Engineer: The target is a DUF2188 domain-containing protein from candidate-phyla bacteria, possibly just one domain of it: MIPKQVWVSPNEDGWKVKSAGADRATAIVETKAEAVELAREIAMNKKAELIVQNSDGEIGWRNSYGSDTFPPRG

The starting binder is a nanobody: QVQLQESGGGLVQPGGSLRLSCAASGSDSPISHAGWYRQAPGKQREPVAISLKSGSTNYAEPVKGRFTISRDNAQNKVYLQMNSLKPEDTAVYYCWLLLAGAPDLSWGQGTQVTVSS

A model of the two together, with the target as the first chain:
């Protein structure tokens, strides 16, 4: 099973919100703050990982909203 | 199943105005975030306007001051008022909504706006 991801990435015309595996779910908005606000709600609703890039394309931060992340216990 | 119904597109002369609307049906969930993007022939799609749950709005630079996004949360509708239209505004305009609790955007099939003499 591929983990669900929502990406916030820099784009020529602003900032892109993209869900992995969805061709038509990409939104392009003007500012990073707007993109993060939108993407965070999508990731929460999907129980997905939110991955936020900086303007240079490097990953700035990430957060998981999914139940797929559990520590093993003996 | 959520369905978006866009309306208000058409042919208009430069300097004219159009009001686009977008309505969600098939769900009682309120709109959380909403926006519009457009795609002209042969070009990549680009953002036009966004209305966030927080109440914040923002606009792409080419339309700032001319376009206004608004919404009617009681009717689950989103509008785009387009004033001072120019030929370069010619495109298919798409609305998108994130309904509360939804795992992905809902988006429409587009409405054509043509600005030509």
């Amino acid at each position: 099973m591929i983990p669900k991801q929502v990406w916030v990435s820099p784009n020529e015309d602003g900032w892109k919100v993209k869900s992995a595996g969805a061709d038509r779910a990409t939104a392009i908005v003007e500012t990073k703050a707007e993109a993060v606000e939108l993407a965070r709600e999508i990731a929460m609703n999907k129980k997905a990982e939110l991955i936020v890039q900086n303007s240079d394309g490097e990953i700035g931060w990430r957060n998981s909203y999914g139940s797929d992340t559990f520590p093993p216990r003996g | 199943q959520v369905q978006l119904q866009e309306s208000g597109g058409g042919l208009v002369q430069p300097g004219g105005s159009l009001r686009l609307s977008c309505a969600a049906s098939g769900s009682d969930s309120p709109i959380s975030h909403a926006g519009w993007y457009r795609q002209a022939p042969g070009k990549q799609r680009e953002p036009v306007a966004i209305s966030l749950k927080s109440g914040s709005t923002n606009y792409a630079e080419p339309v700032k001051g001319r376009f206004t996004i608004s919404r009617d949360n009681a009717q689950n509708k989103v509008y785009l008022q387009m004033n001072s239209l120019k030929p370069e505004d010619t495109a298919v305009y798409y609305c998108w909504l994130l309904l509360a609790g939804a795992p992905d955007l809902s988006w429409g099939q587009g409405t054509q706006v043509t600005v030509s003499s």

Where do they meet?

Analyst: All structures and outcomes here are computed predictions, not measurements. Numbering is sequential along each chain, not an antibody scheme. The binder's CDR loops cover a target helix, where hydrophobic L38 and I42 lie among E34, E37, E41, N45 and K46. Its framework rests on the neighbouring loop and strand, from target R24 to V29. This design is our first baseline.

Engineer: What does S29A do? That CDR1 serine has no consistent target contact.

Analyst: Predicted affinity holds level, and the baseline stays. Alanine makes no lasting contact either, which probably explains it.

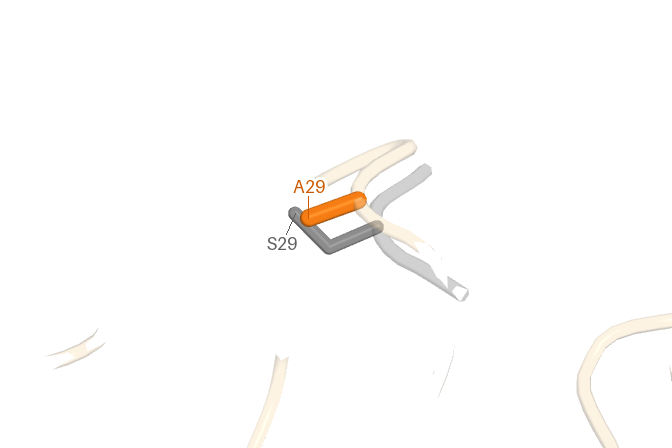
S29A, with the old side chain gray and the new one orange; target residues, blue in close-ups, are too distant to appear. In every panel, a dashed line is a polar contact in that particular model; the text goes by what most predictions agree on, which may be fewer bonds.

Engineer: And L98E? This CDR3 leucine lies against target L38, E41 and I42.

Analyst: Predicted affinity falls sharply, and the binder has no reliable placement. Glutamate likely suffers from bringing a charge onto a hydrophobic patch, beside the target's own negative E41.

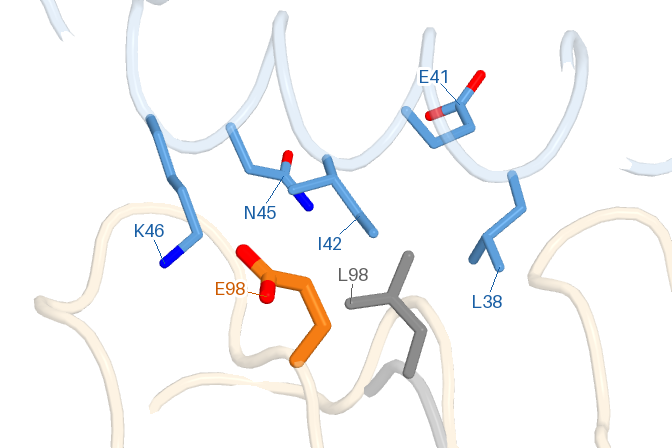
L98E beside target L38, E41, I42, N45 and K46.

Engineer: What about H33Y/L98R? Besides that leucine, it replaces CDR1's H33, which touches target E37 and L38 and hydrogen-bonds to E41.

Analyst: There is a large fall in predicted affinity, with no dependable pose. Burying arginine's charge may be costly, but its effect cannot be separated from the tyrosine's.

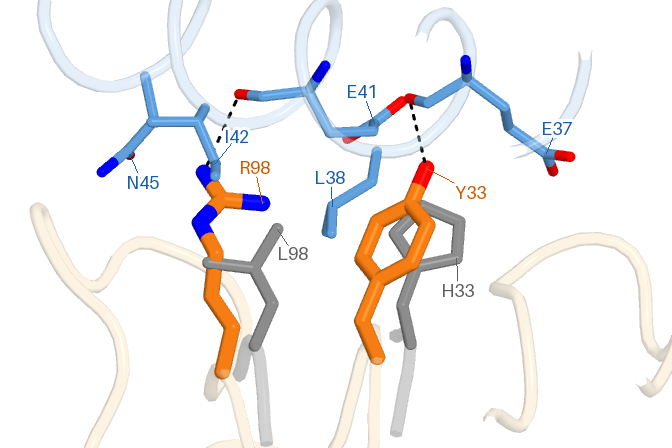
H33Y/L98R with target E37, L38, E41, I42 and N45.

Engineer: How does S32Y/P103G fare? S32 in CDR1 hydrogen-bonds to target E41, and P103 in CDR3 leans on target K46.

Analyst: Predicted affinity falls steeply, leaving the new contacts uncertain. Tyrosine might crowd the helix, or glycine might loosen a loop that proline stiffens.

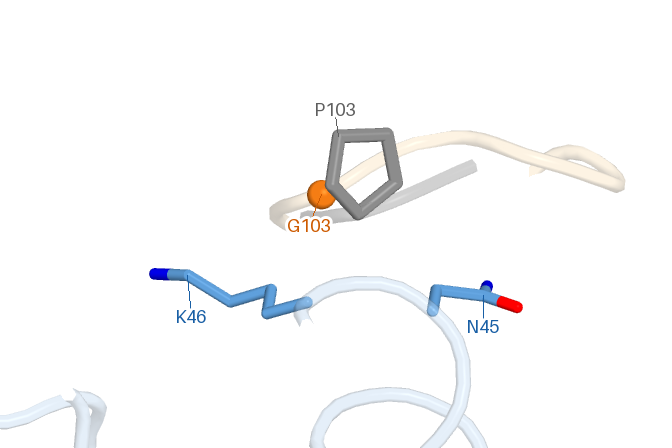
P103G near target N45 and K46.

Engineer: And L98Y/G101H? L98 covers the hydrophobic patch, while G101, also in CDR3, grazes target E41 and N45.

Analyst: This design falls far below the baseline in predicted affinity and has no trustworthy pose. Tyrosine may be too bulky for leucine's place, though histidine could contribute.

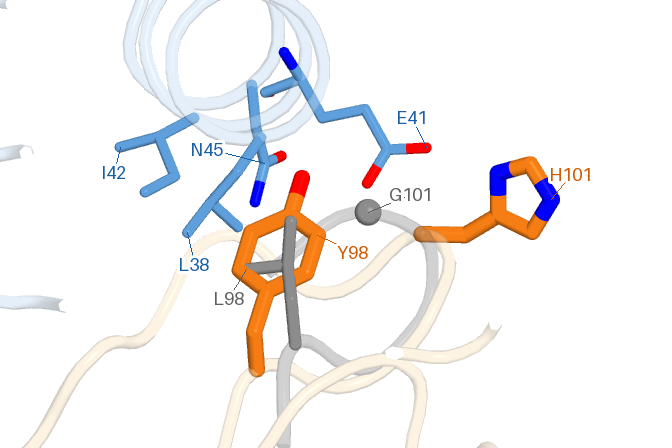
L98Y/G101H with target L38, E41, I42 and N45.

Engineer: What of Y59F, at a CDR2 tyrosine that brushes target E30?

Analyst: Predicted affinity is essentially unchanged, so Y59 stays. Phenylalanine brushes E30 too, suggesting that the hydroxyl adds little.

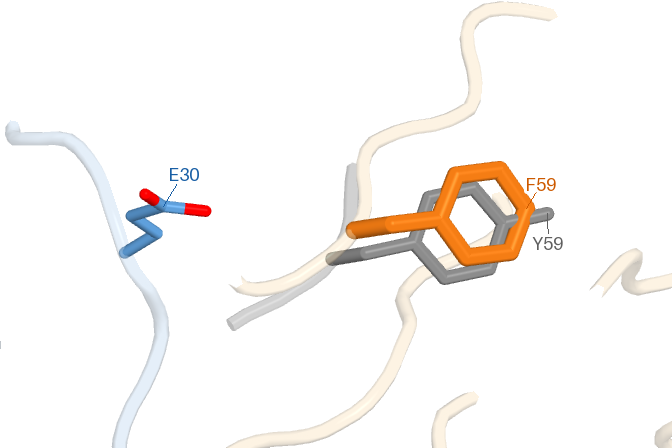
Y59F beside target E30.

Engineer: What happens with S54N/G101N? S54 in CDR2 just reaches target E37, and G101 skims E41 and N45.

Analyst: Little changes in predicted affinity, and neither substitution is kept. Binder N54 has no stable contact, and N101 grazes target N45. Elsewhere, binder R45 and P47 gain contacts with target I28 and D13, and D104 hydrogen-bonds to target S19, while binder L52 leaves E34 and P103 leaves K46. These shifts may cancel out.

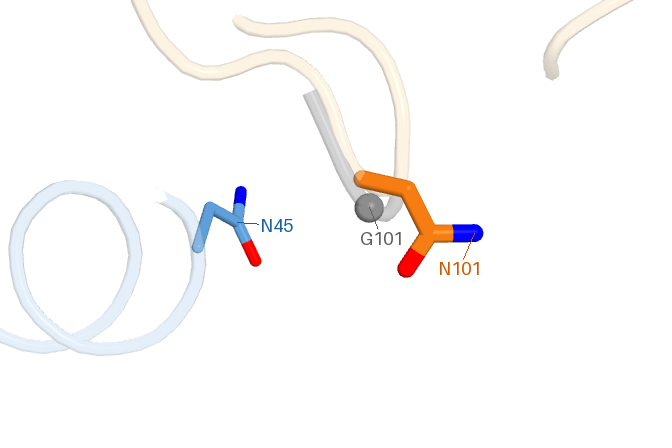
G101N near target N45.

Engineer: And N58T/L105W? N58 in CDR2 hydrogen-bonds to target E34, and L105 in CDR3 rests on target I42.

Analyst: Predicted affinity falls, and no clear pose emerges. Threonine may be too short for the hydrogen bond, or tryptophan too large for the space.

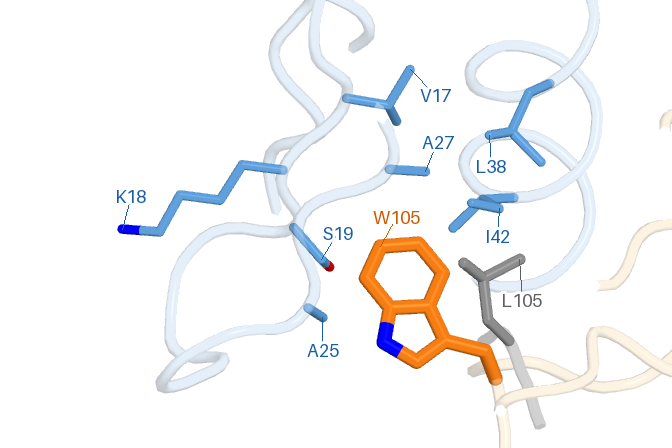
L105W among target V17, K18, S19, A25, A27, L38 and I42.

Engineer: What does S54D do, at the serine lightly touching target E37?

Analyst: Predicted affinity rises, making this the baseline. The aspartate has no persistent target contact. In the binder's framework, Y37 now meets target I28, Q44 meets E12, and R45 forms a backbone hydrogen bond with N11, while CDR2's L52 loses target E34. The contacts do not explain how aspartate brings this about.

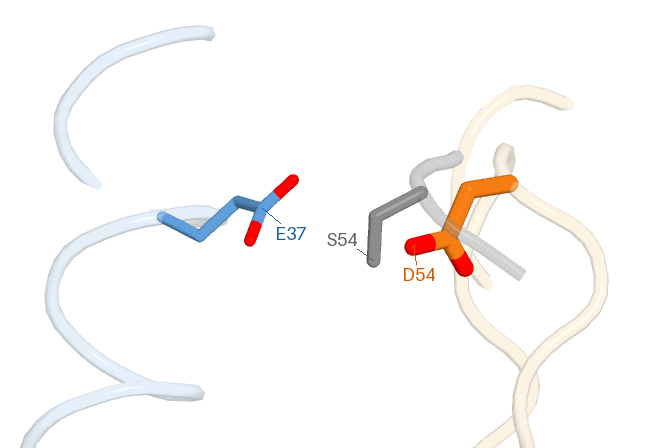
S54D with target E37.

Engineer: On that baseline, what about L52F/L98G? L52 now only grazes target E37, and L98 still covers L38, E41 and I42.

Analyst: The fall in predicted affinity is large, and the pose is unresolved. Glycine probably leaves the hydrophobic patch uncovered, although phenylalanine may also fit poorly.

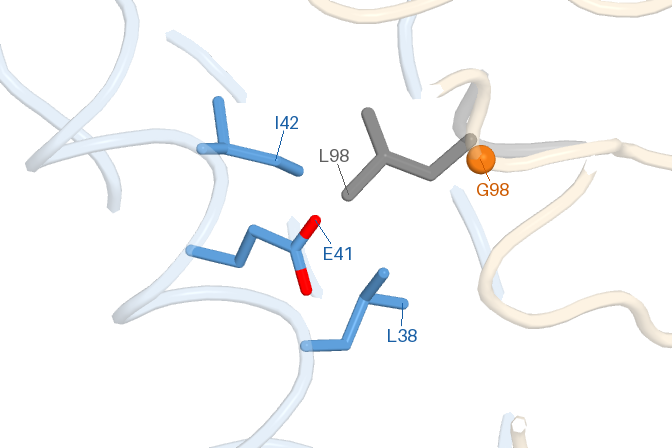
L98G laid onto the earlier design's pose, with target L38, E41 and I42.

Engineer: And H33F/G101R? Here H33 touches target L38 and hydrogen-bonds to E41, while G101 brushes N45.

Analyst: The pair raises predicted affinity and joins S54D in the baseline. F33 lies against target E37, L38 and E41, whereas R101 only skims N45. Binder L52 regains target E34, and K53 reaches E41. A nonpolar ring may suit L38 and the glutamates' carbon stems, while arginine may complement the acidic helix. Neither can be credited alone.

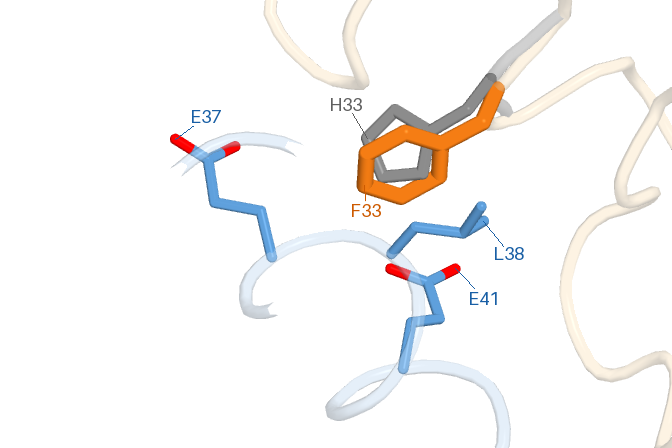
H33F with target E37, L38 and E41.

Engineer: How about R101N/D104Q? R101 has that light contact, and CDR3's D104 hydrogen-bonds to target S19 and forms a salt bridge with K46.

Analyst: Predicted affinity falls a long way, with no credible placement. Asparagine at 101 is tolerated in S54N/G101N, so losing D104's charge is a plausible cause, though losing arginine may matter too.

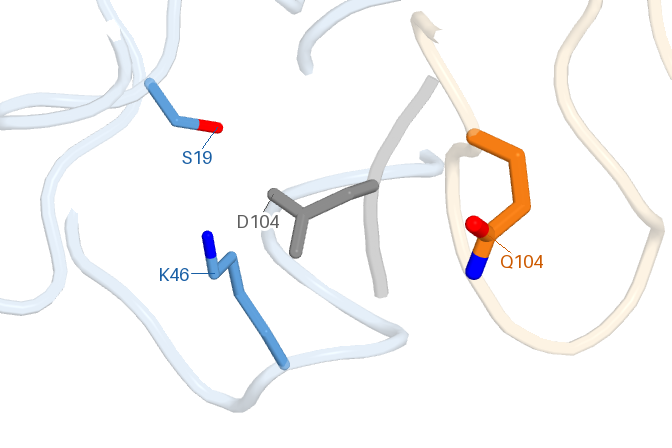
D104Q overlaid on the earlier design's pose, with target S19 and K46.

Engineer: What does L99F do? This CDR3 leucine hardly reaches target N45.

Analyst: It leaves predicted affinity about level and is not kept. Phenylalanine's contact with N45 is just as faint, so the larger ring probably finds nothing to cover.

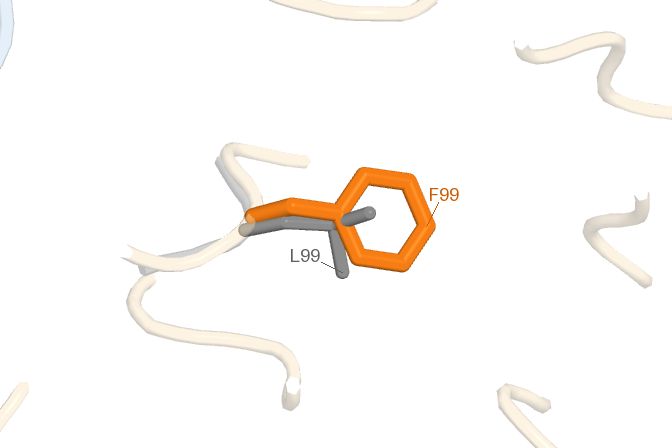
L99F, with no target residue near enough to draw.

Engineer: And S32T/P103D? S32 still hydrogen-bonds to target E41, and P103 rests against K46.

Analyst: Predicted affinity rises, and both substitutions enter the baseline. T32 has no consistent contact, but D103 lies against target N45 and K46, with a backbone hydrogen bond to K46. Binder D104 switches its salt bridge from target K46 to R24, and binder W107 loses R24. An extra acid may suit this basic region, though threonine's share is unknown.

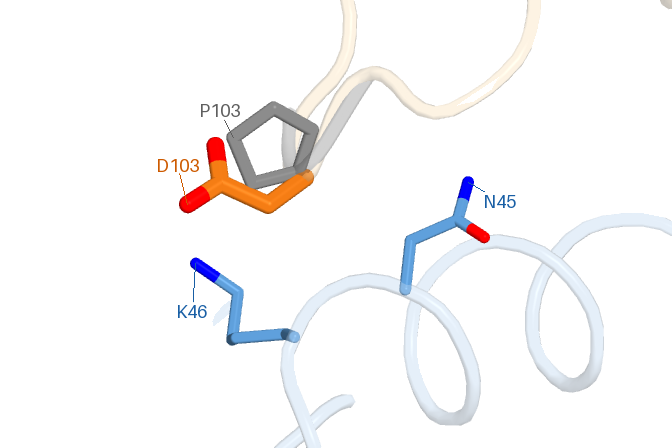
P103D beside target N45 and K46.

Engineer: What about L98S, with the leucine still on target L38, E41 and I42?

Analyst: Predicted affinity falls heavily, and the binder cannot be placed with confidence. Small, polar serine presumably cannot replace leucine's hydrophobic packing.

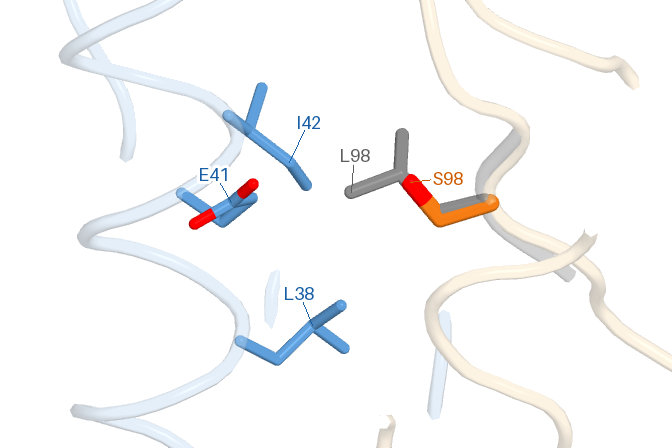
L98S set onto the earlier design's pose, with target L38, E41 and I42.

Engineer: And L52V/L98I? L52 sits against target E34, and L98 on the same patch.

Analyst: A steep fall in predicted affinity follows, without a reliable pose. Both replacements are hydrophobic but branch nearer the backbone, so shape seems to matter at one or both positions.

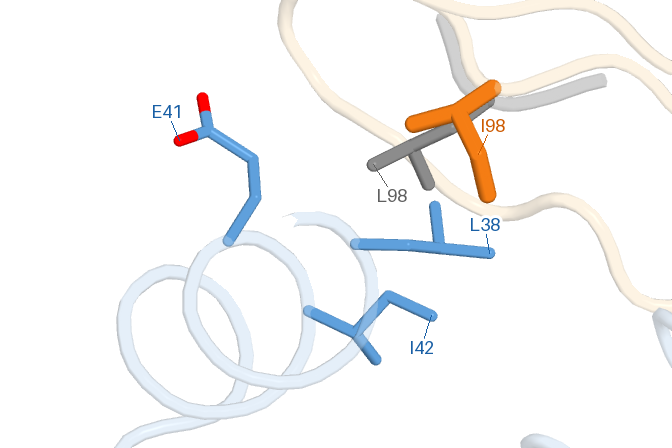
L98I superposed on the earlier design's pose, with target L38, E41 and I42.

Engineer: How does W96F/D104W fare? W96 in CDR3 spans target A27, V29 and L38, while D104 bonds to S19 and R24.

Analyst: Predicted affinity falls sharply. F96 only grazes target V29 and L38. W104 contacts target V6, K18, S19 and I42 and hydrogen-bonds to A25's backbone, but the salt bridge is gone, as are the framework contacts of Y37 with I28, Q44 with E12 and R45 with N11. The new packing apparently cannot offset these losses.

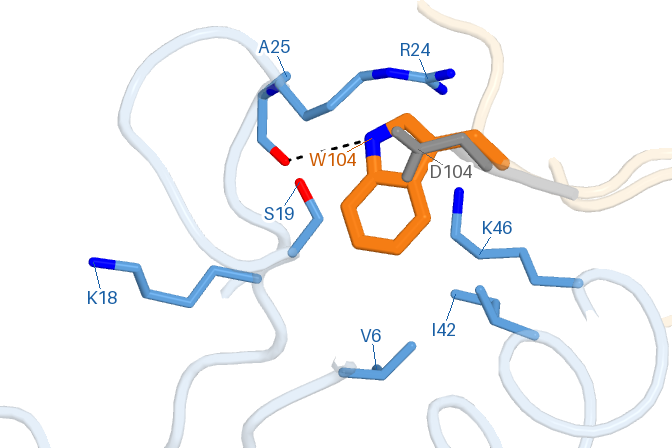
D104W among target V6, K18, S19, R24, A25, I42 and K46.

Engineer: What about W96L alone, replacing the ring over target A27, V29 and L38?

Analyst: Predicted affinity falls far, with no settled pose. Like phenylalanine, leucine is probably too small to bridge the target's strand and helix.

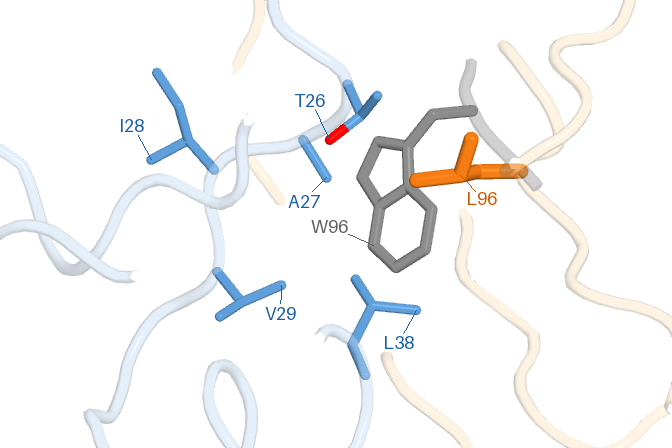
W96L with target T26, A27, I28, V29 and L38.

Engineer: Which design is best overall?

Analyst: The one carrying S32T/H33F/S54D/G101R/P103D: QVQLQESGGGLVQPGGSLRLSCAASGSDSPITFAGWYRQAPGKQREPVAISLKDGSTNYAEPVKGRFTISRDNAQNKVYLQMNSLKPEDTAVYYCWLLLARADDLSWGQGTQVTVSS

Its predicted affinity is far above the starting design's, and its modelled interface is moderately confident.

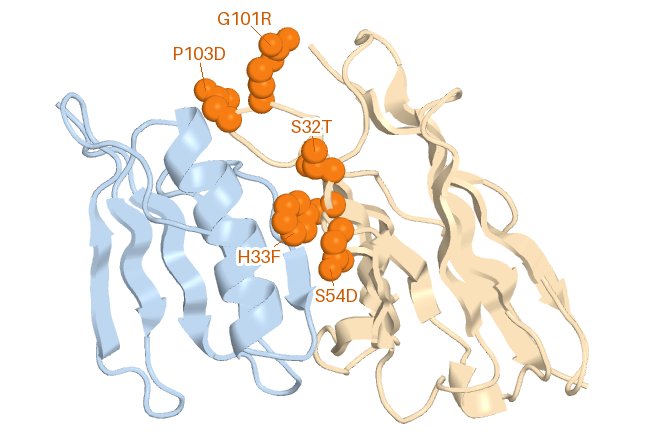
The final complex, with the target pale blue, the binder pale orange and side chains that differ from the start as orange spheres.

Engineer: So what does this target want from a binder?

Analyst: The predictions favor a hydrophobic centre around target L38 and I42. In the binder, that means leucine at 98 and tryptophan at 96, the clearest requirements, flanked by F33 and L105. Polar contacts surround it: binder N58 with target E34, K53 with E41, A102's backbone with N45, D103 with K46, and acidic D104 with S19 and R24. Binder Y37, P47 and I50 cover the target strand at I28 and V29.

They also favor aspartate at binder position 54, for unclear reasons, and support H33F/G101R and S32T/P103D only as pairs. Binder positions 29, 59 and 99 accept conservative substitutions without gain. The predictions argue against making L98 charged or small and polar, or shrinking W96. With less certainty, since the evidence comes from paired substitutions, they also disfavor reshaping L98 or removing D104's charge.